The target was a Bet v I/Major latex protein domain-containing protein from the BOP clade of grasses.

Target sequence: MGRAMAVDAAAAVDDGKSSWPEVVGWDGFTAMIKIKADRQDVTIEFHAVGDNVAPDEDDHRVRIFLEHHVVAQTPVVG

Starting binder sequence: MKLKKKLLKKLQKLAKNFDKKNDLDELKKEFEKMMDEFLRLLKEGGPGPDDTKDVIKLLKEIFKDFMAFYKVMKKKQ

Here is the predicted structure of the unmutated complex.
Amino acid sequence: MGRAMAVDAAAAVDDGKSSWPEVVGWDGFTAMIKIKADRQDVTIEFHAVGDNVAPDEDDHRVRIFLEHHVVAQTPVVG
Amino acid sequence: MKLKKKLLKKLQKLAKNFDKKNDLDELKKEFEKMMDEFLRLLKEGGPGPDDTKDVIKLLKEIFKDFMAFYKVMKKKQ
Repeated sequence: MGRAMAVDAAAAVDDGKSSWPEVVGWDGFTAMIKIKADRQDVTIEFHAVGDNVAPDEDDHRVRIFLEHHVVAQTPVVG
Repeated sequence: MKLKKKLLKKLQKLAKNFDKKNDLDELKKEFEKMMDEFLRLLKEGGPGPDDTKDVIKLLKEIFKDFMAFYKVMKKKQ
């Protein structure tokens, strides 16, 4: 009972990791593979730093922002 | 052994090689070779129908993700 309630409240409680600060500075492909290995249920978008992105949120999406082919910002679910 | 794990391990190997060589054209060639190999494995009879459907879905998603990455990288050339 209590375990399930806590999981629903925290988006990354089970194996639902929602943030990848460790991939900042990695190449985009290596970051993509790390994220897919951790969360096979997410779709990955690639953007350049400064690109306009839709202001929506999606629990099954991770946006990767690249600068000179490396991850410039912490990828997060959203 | 599950094909899904084998696919993820192969992808990790490709990422390691790309990190070392930083050769986008070689990465694309190796990625497409891997996709072809897994598609052949699935046609020749995978470990089961349910595992086959999961691997096909993952292959489609990985292909889409890779092409999105590749497009962004080529734009900077």

All structures and binding changes here were computed by a model, not measured.

## Mutant 1: K4→L + E61→G + F66→H

Binder K4 hydrogen-bonded to target Q40, E61 formed a salt bridge with target K36, and F66 rested on target F29. This set was predicted to underperform the baseline, the starting design, by a wide margin. The model could not place the binder reliably. Lost polar pairings, a helix-weakening glycine and a more polar ring beside F29 could each have contributed.

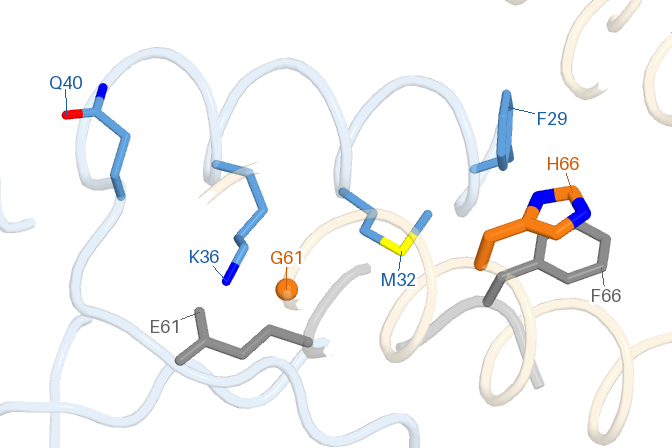
F66→H and E61→G near target F29, M32, K36 and Q40, with old side chains gray, new ones orange and target residues blue. These views use one predicted model apiece and draw its polar contacts as dashes; the text follows the consensus of the predictions, so the two can differ.

## Mutant 2: Q12→E + L58→F + K76→M

Binder Q12 grazed target I33 and A37, L58 had no stable contact, and K76 lay against target H68. If tested, this mutant was expected to finish far ahead, and it became the baseline. F58 reached target Q40, M76 covered target A48, L66 and H68, and E12 stayed peripheral. Added nonpolar packing probably helped, although no mutation was tested alone.

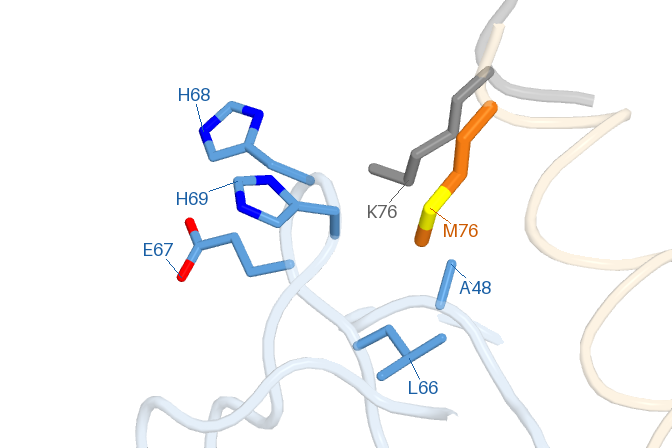
K76→M near target A48, L66 and H68.

## Mutant 3: E61→T + F66→L

Binder E61 paired with target K36, and F66 sat against target F29. Against the baseline, the mutant lost on predicted affinity. T61 still touched K36 but offered no charge, while L66 kept the F29 contact with a smaller side chain. Binder L14 also left F29, suggesting looser packing around that ring.

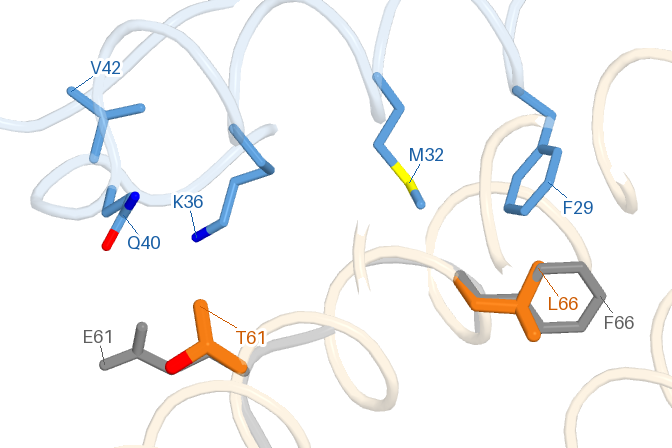
E61→T and F66→L near target F29, M32 and K36.

## Mutant 4: L11→K + L14→R

Binder L11 and L14, on the first helix, contacted target I33 and F29 respectively. The pair was predicted to underperform the baseline severely. No dependable bound structure emerged. Charged side chains were probably costly to bury against this hydrophobic face of the target's helix.

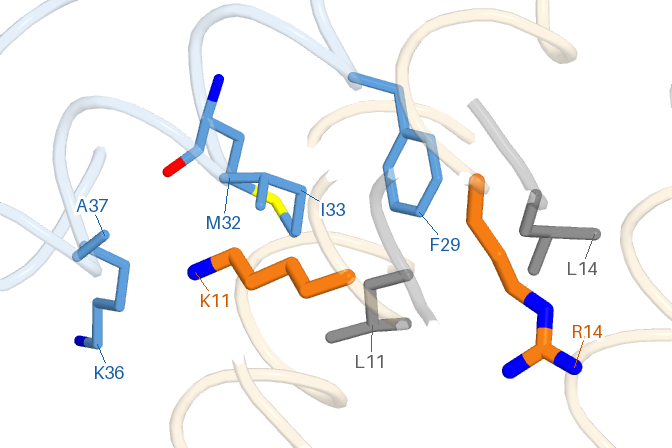
L14→R and L11→K, laid onto the earlier design's pose, near target F29 and I33.

## Mutant 5: A15→I + A68→H

Binder A15 sat against target F29 and T30, while A68 only brushed target F46. In a test, the mutant would be expected to fall far behind the baseline. I15 touched target D27 and F29, H68 remained marginal, and binder L14 and L27 lost F29. The branched isoleucine may have crowded a spot sized for alanine.

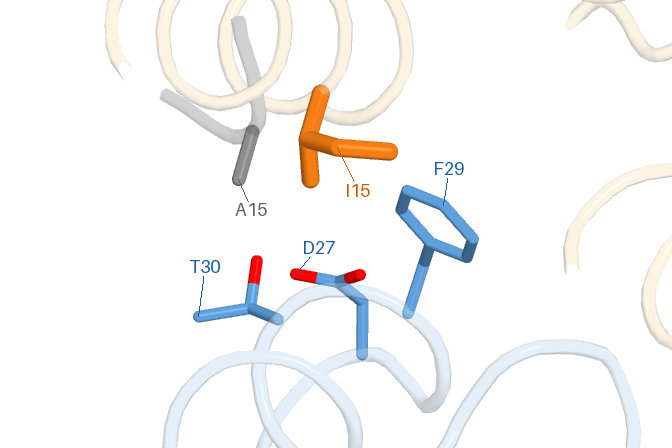
A15→I near target D27, F29 and T30.

## Mutant 6: L27→M + V72→R

Binder L27, on the second helix, touched target F29, and V72, on the third, touched target F46. The mutant lost heavily to the baseline on modelled affinity. Its placement was uncertain. Replacing a compact hydrophobe with a long, charged arginine seemed the likelier cause, though the methionine could not be excluded.

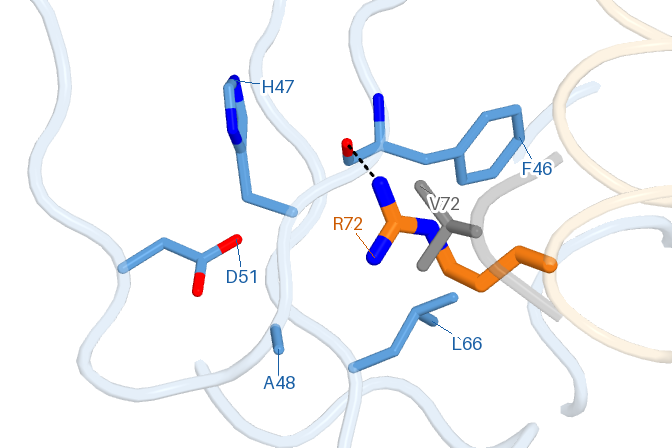
V72→R near target F46, H47 and A48.

## Mutant 7: D65→Y + F69→I

Binder D65 contacted target M32 and I44, formed a salt bridge with K36 and hydrogen-bonded to the I44 backbone. Binder F69 lay among target G28, F29, F46 and L66. The set was predicted to underperform the baseline badly. Y65 kept the backbone bond but not the salt bridge, and I69 no longer reached L66. Extra packing by the tyrosine apparently could not compensate.

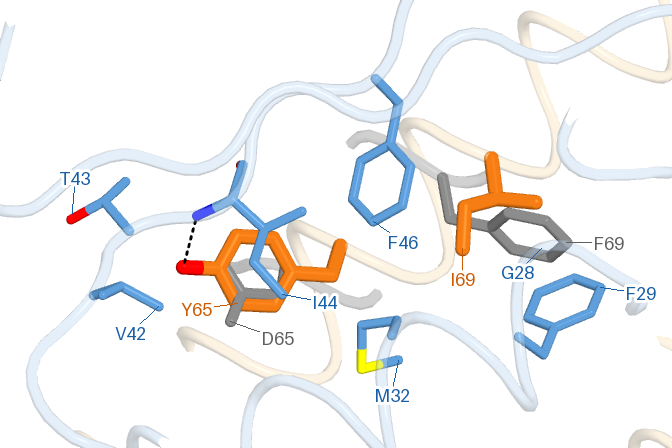
D65→Y and F69→I near target F29, M32, I44 and F46.

## Mutant 8: D65→K + F69→W

Binder D65 again started out paired with target K36, and F69 nestled between target F29 and F46. If tested, this mutant was expected to trail the baseline by far. The model settled on no trustworthy arrangement. Lysine may have repelled K36, and tryptophan may have overfilled the phenylalanine's space.

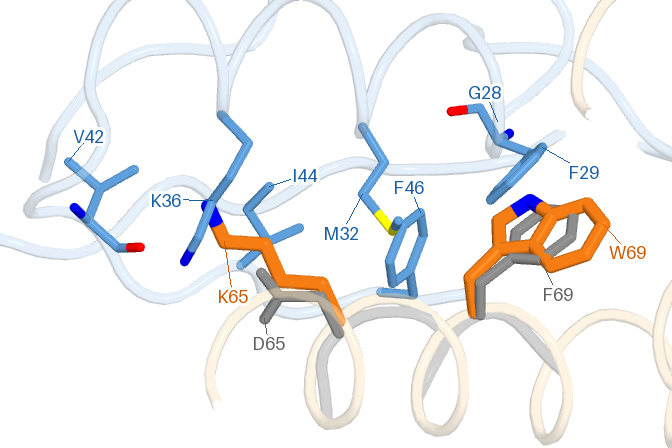
D65→K and F69→W, laid onto the earlier design's pose, near target F29, K36 and F46.

## Mutant 9: F18→Y + A68→D

Binder F18 touched target D27, and A68 skimmed target F46. The mutant won on predicted affinity and became the baseline. Y18 contacted both D27 and F29, while D68 lay against F46 and hydrogen-bonded to its backbone. Binder E61 and D65 also reached target T43. Closer engagement of that target strand plausibly helped, as might the tyrosine's wider contact.

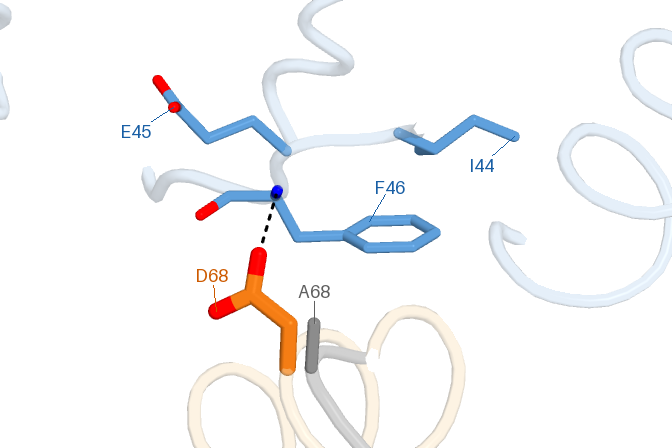
A68→D near target I44, E45 and F46.

## Mutant 10: E12→V + F69→L

Binder E12 was barely within reach of target I33, whereas F69 contacted target G28, F29, F46 and L66. This pair was predicted to underperform the baseline. V12 stayed marginal, and L69 lost target L66. Leucine probably filled this aromatic-lined site less completely than phenylalanine.

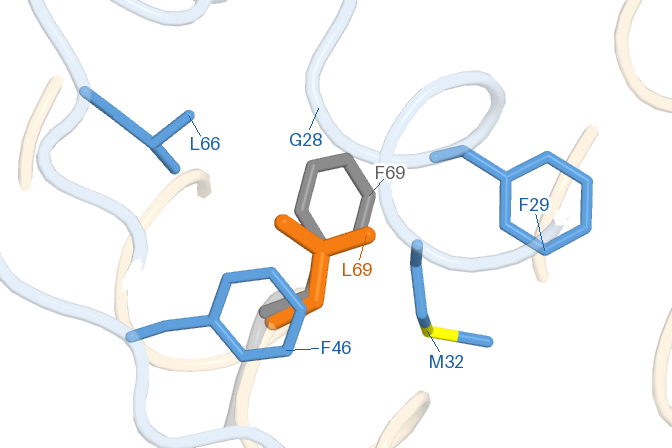
F69→L near target G28, F29, F46 and L66.

## Mutant 11: A15→H + Y18→R + F69→L

Binder A15 touched target F29 and T30, Y18 covered target D27 and F29, and F69 extended to target L66. A test would be expected to put the mutant far behind the baseline. H15 hydrogen-bonded to D27 and T30, and R18 formed a salt bridge with D27. However, R18 missed F29 and L69 missed L66. The new polar bonds apparently did not replace close nonpolar packing.

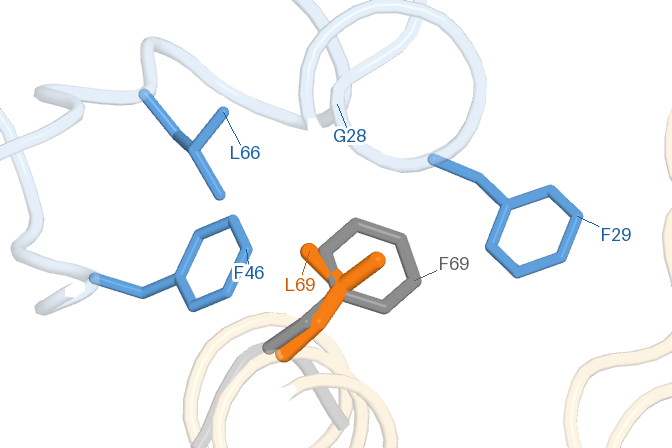
F69→L beside target F29, F46 and L66.

## Mutant 12: Y18→P + F58→L

Binder Y18 rested on target D27 and F29, and F58 on target K36 and Q40. Against the baseline, the mutant lost on computed affinity. P18 made no lasting contact, and L58 kept only Q40. Both replacements covered less of the target, and proline may also have distorted the first helix.

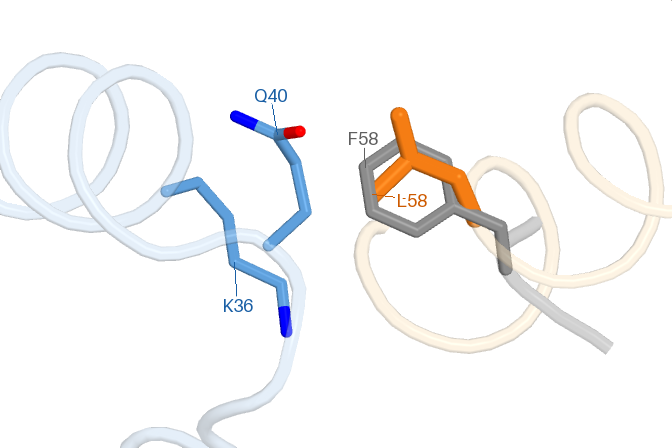
F58→L near target K36 and Q40.

## Mutant 13: N22→R + M76→S

Binder N22, in a loop, had no consistent contact, while M76 touched target A48, L66 and H69. The pair was predicted to roughly match the baseline, which was retained. R22 formed a salt bridge with target D27 and both touched and hydrogen-bonded to H69. S76 merely grazed target H68. A gain in the loop may have cancelled the loss of methionine packing.

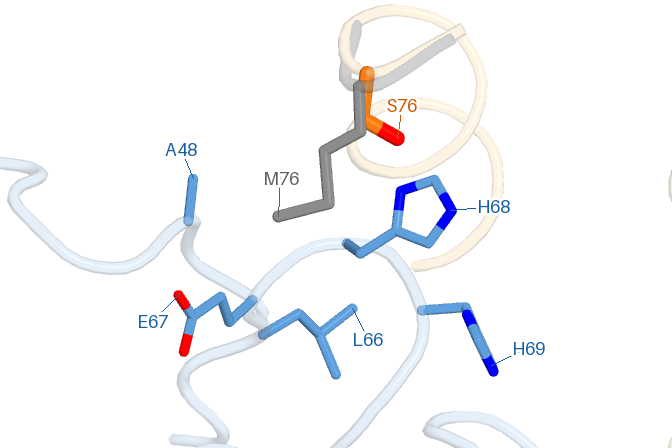
M76→S near target A48, L66, H68 and H69.

## Mutant 14: L14→Y + F58→H

Binder L14 lay against target F29, and F58 against target K36 and Q40. If tested, the mutant was expected to land far behind the baseline. No reliable complex was obtained. Tyrosine may have been too bulky beside F29, or histidine too polar to replace the phenyl ring.

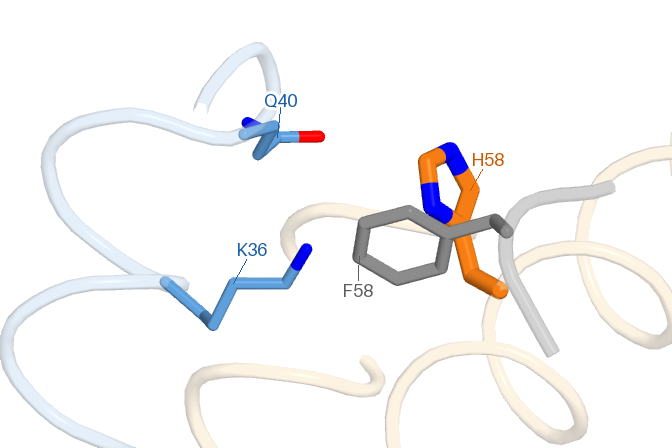
F58→H near target K36 and Q40.

## Mutant 15: K4→T + D65→I

Binder K4 now hardly reached target Q40. Binder D65 touched target M32 and T43, paired with K36 and bonded to the I44 backbone. The mutant lost to the baseline on predicted affinity. T4 remained peripheral, while I65 made nonpolar contacts with target M32, I44 and F46 but lost the salt bridge and hydrogen bond. Binder D68 lost its backbone bond too, suggesting that aspartate 65 helped position the helix against the target strand.

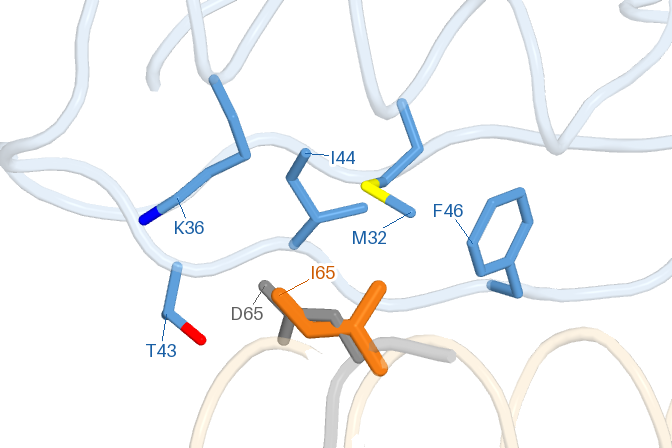
D65→I near target M32, K36, I44 and F46.

## Mutant 16: I62→E + D65→N + D68→W

Binder I62 lightly touched target M32 and K36, D65 bonded to target K36 and I44, and D68 to the target F46 backbone. The set was predicted to underperform the baseline greatly. W68 kept a backbone bond and added target E45, but N65 lost its bonds to K36 and I44. E62 gained no salt bridge. Neutralizing position 65 and placing charge near target M32 and I33 were both plausible costs.

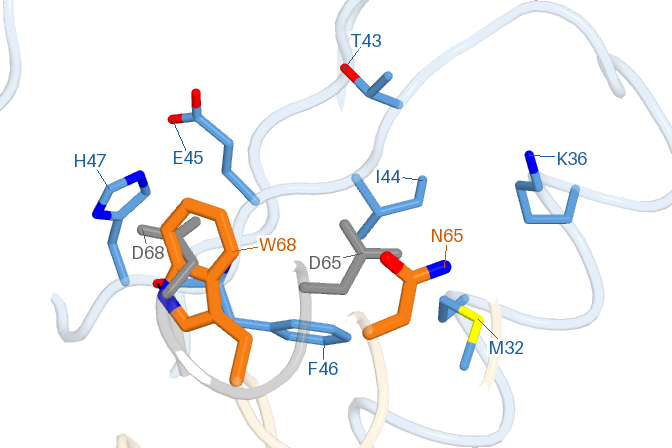
D65→N and D68→W near target K36, I44, E45 and F46.

## Mutant 17: K4→I + N22→R

Binder K4 only skimmed target Q40, and N22 had no regular partner. In a test, this mutant would be expected to come out ahead, and it became the baseline. I4 remained marginal, while R22 lay against target H69 and hydrogen-bonded to it. Binder I62 settled onto target M32 and K36, although E61 lost its salt bridge. Arginine, this time with M76 intact, was the likelier contributor.

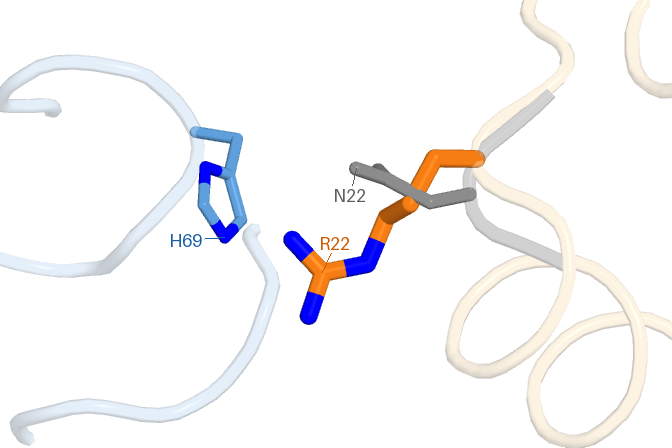
N22→R near target H69.

## Mutant 18: Y18→L + E61→P

Binder Y18 contacted target D27 and F29, and E61 touched target T43. Against the baseline, the mutant lost heavily on modelled affinity. Its binding position was unresolved. Proline probably disrupted the third helix, and losing the aromatic ring may have added to the cost.

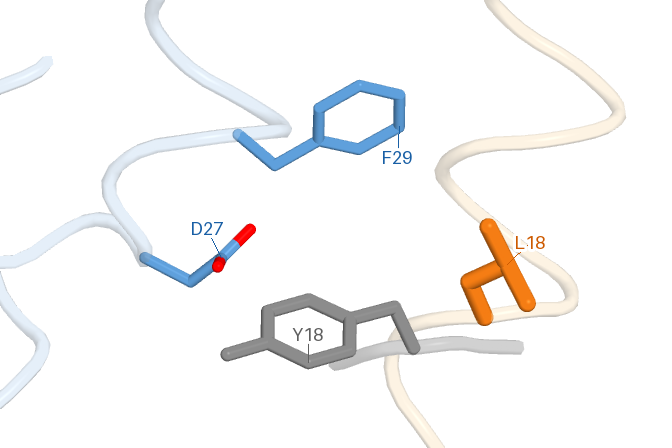
Y18→L, laid onto the earlier design's pose, near target D27 and F29.

## Final design

Mutant 17 was the best overall, with a confidently modelled interface and predicted binding far better than the start. It carried K4→I + Q12→E + F18→Y + N22→R + L58→F + A68→D + K76→M.

Final binder sequence: MKLIKKLLKKLEKLAKNYDKKRDLDELKKEFEKMMDEFLRLLKEGGPGPDDTKDVIKFLKEIFKDFMDFYKVMKKMQ

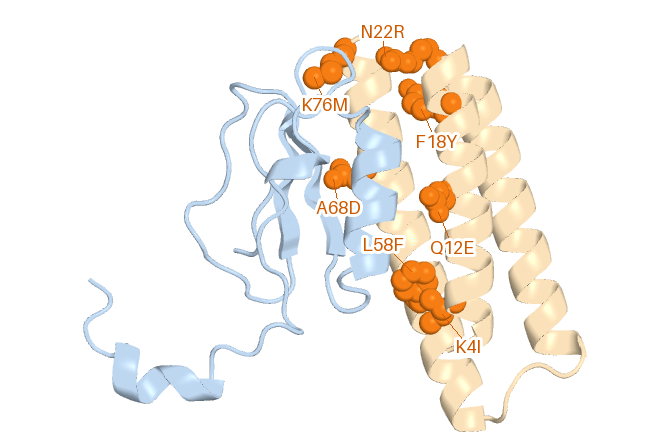
The final complex, with the target pale blue, the binder pale orange and side chains that differ from the start as orange spheres.

## What the predictions favored

Mutations always came in groups, so preferences at single positions remained inferences. The predictions favored a hydrophobic enclosure around target F29, built from binder L14, a small A15, an aromatic residue at 18, L27, F31, F66 and F69, with L11 covering nearby target I33. Phenylalanine at 69 also reached target F46 and L66, and every mutant replacing it fared worse.

Along the target strand, the predictions favored aspartate at binder 65, pairing with target K36 and bonding to the I44 backbone, and D68 bonding to the F46 backbone. Around this center, they favored F58 against target K36 and Q40, V72 on F46, M76 over A48 and L66, and R22 reaching H69. Binder positions 4 and 12 made little contact.

The changes to avoid were charge at binder 11, 14 or 72, bulk at 15, smaller or larger residues at 69, loss of the aspartate at 65, and proline or glycine within the contacting helices. New polar bonds did not rescue predicted binding when the central packing suffered.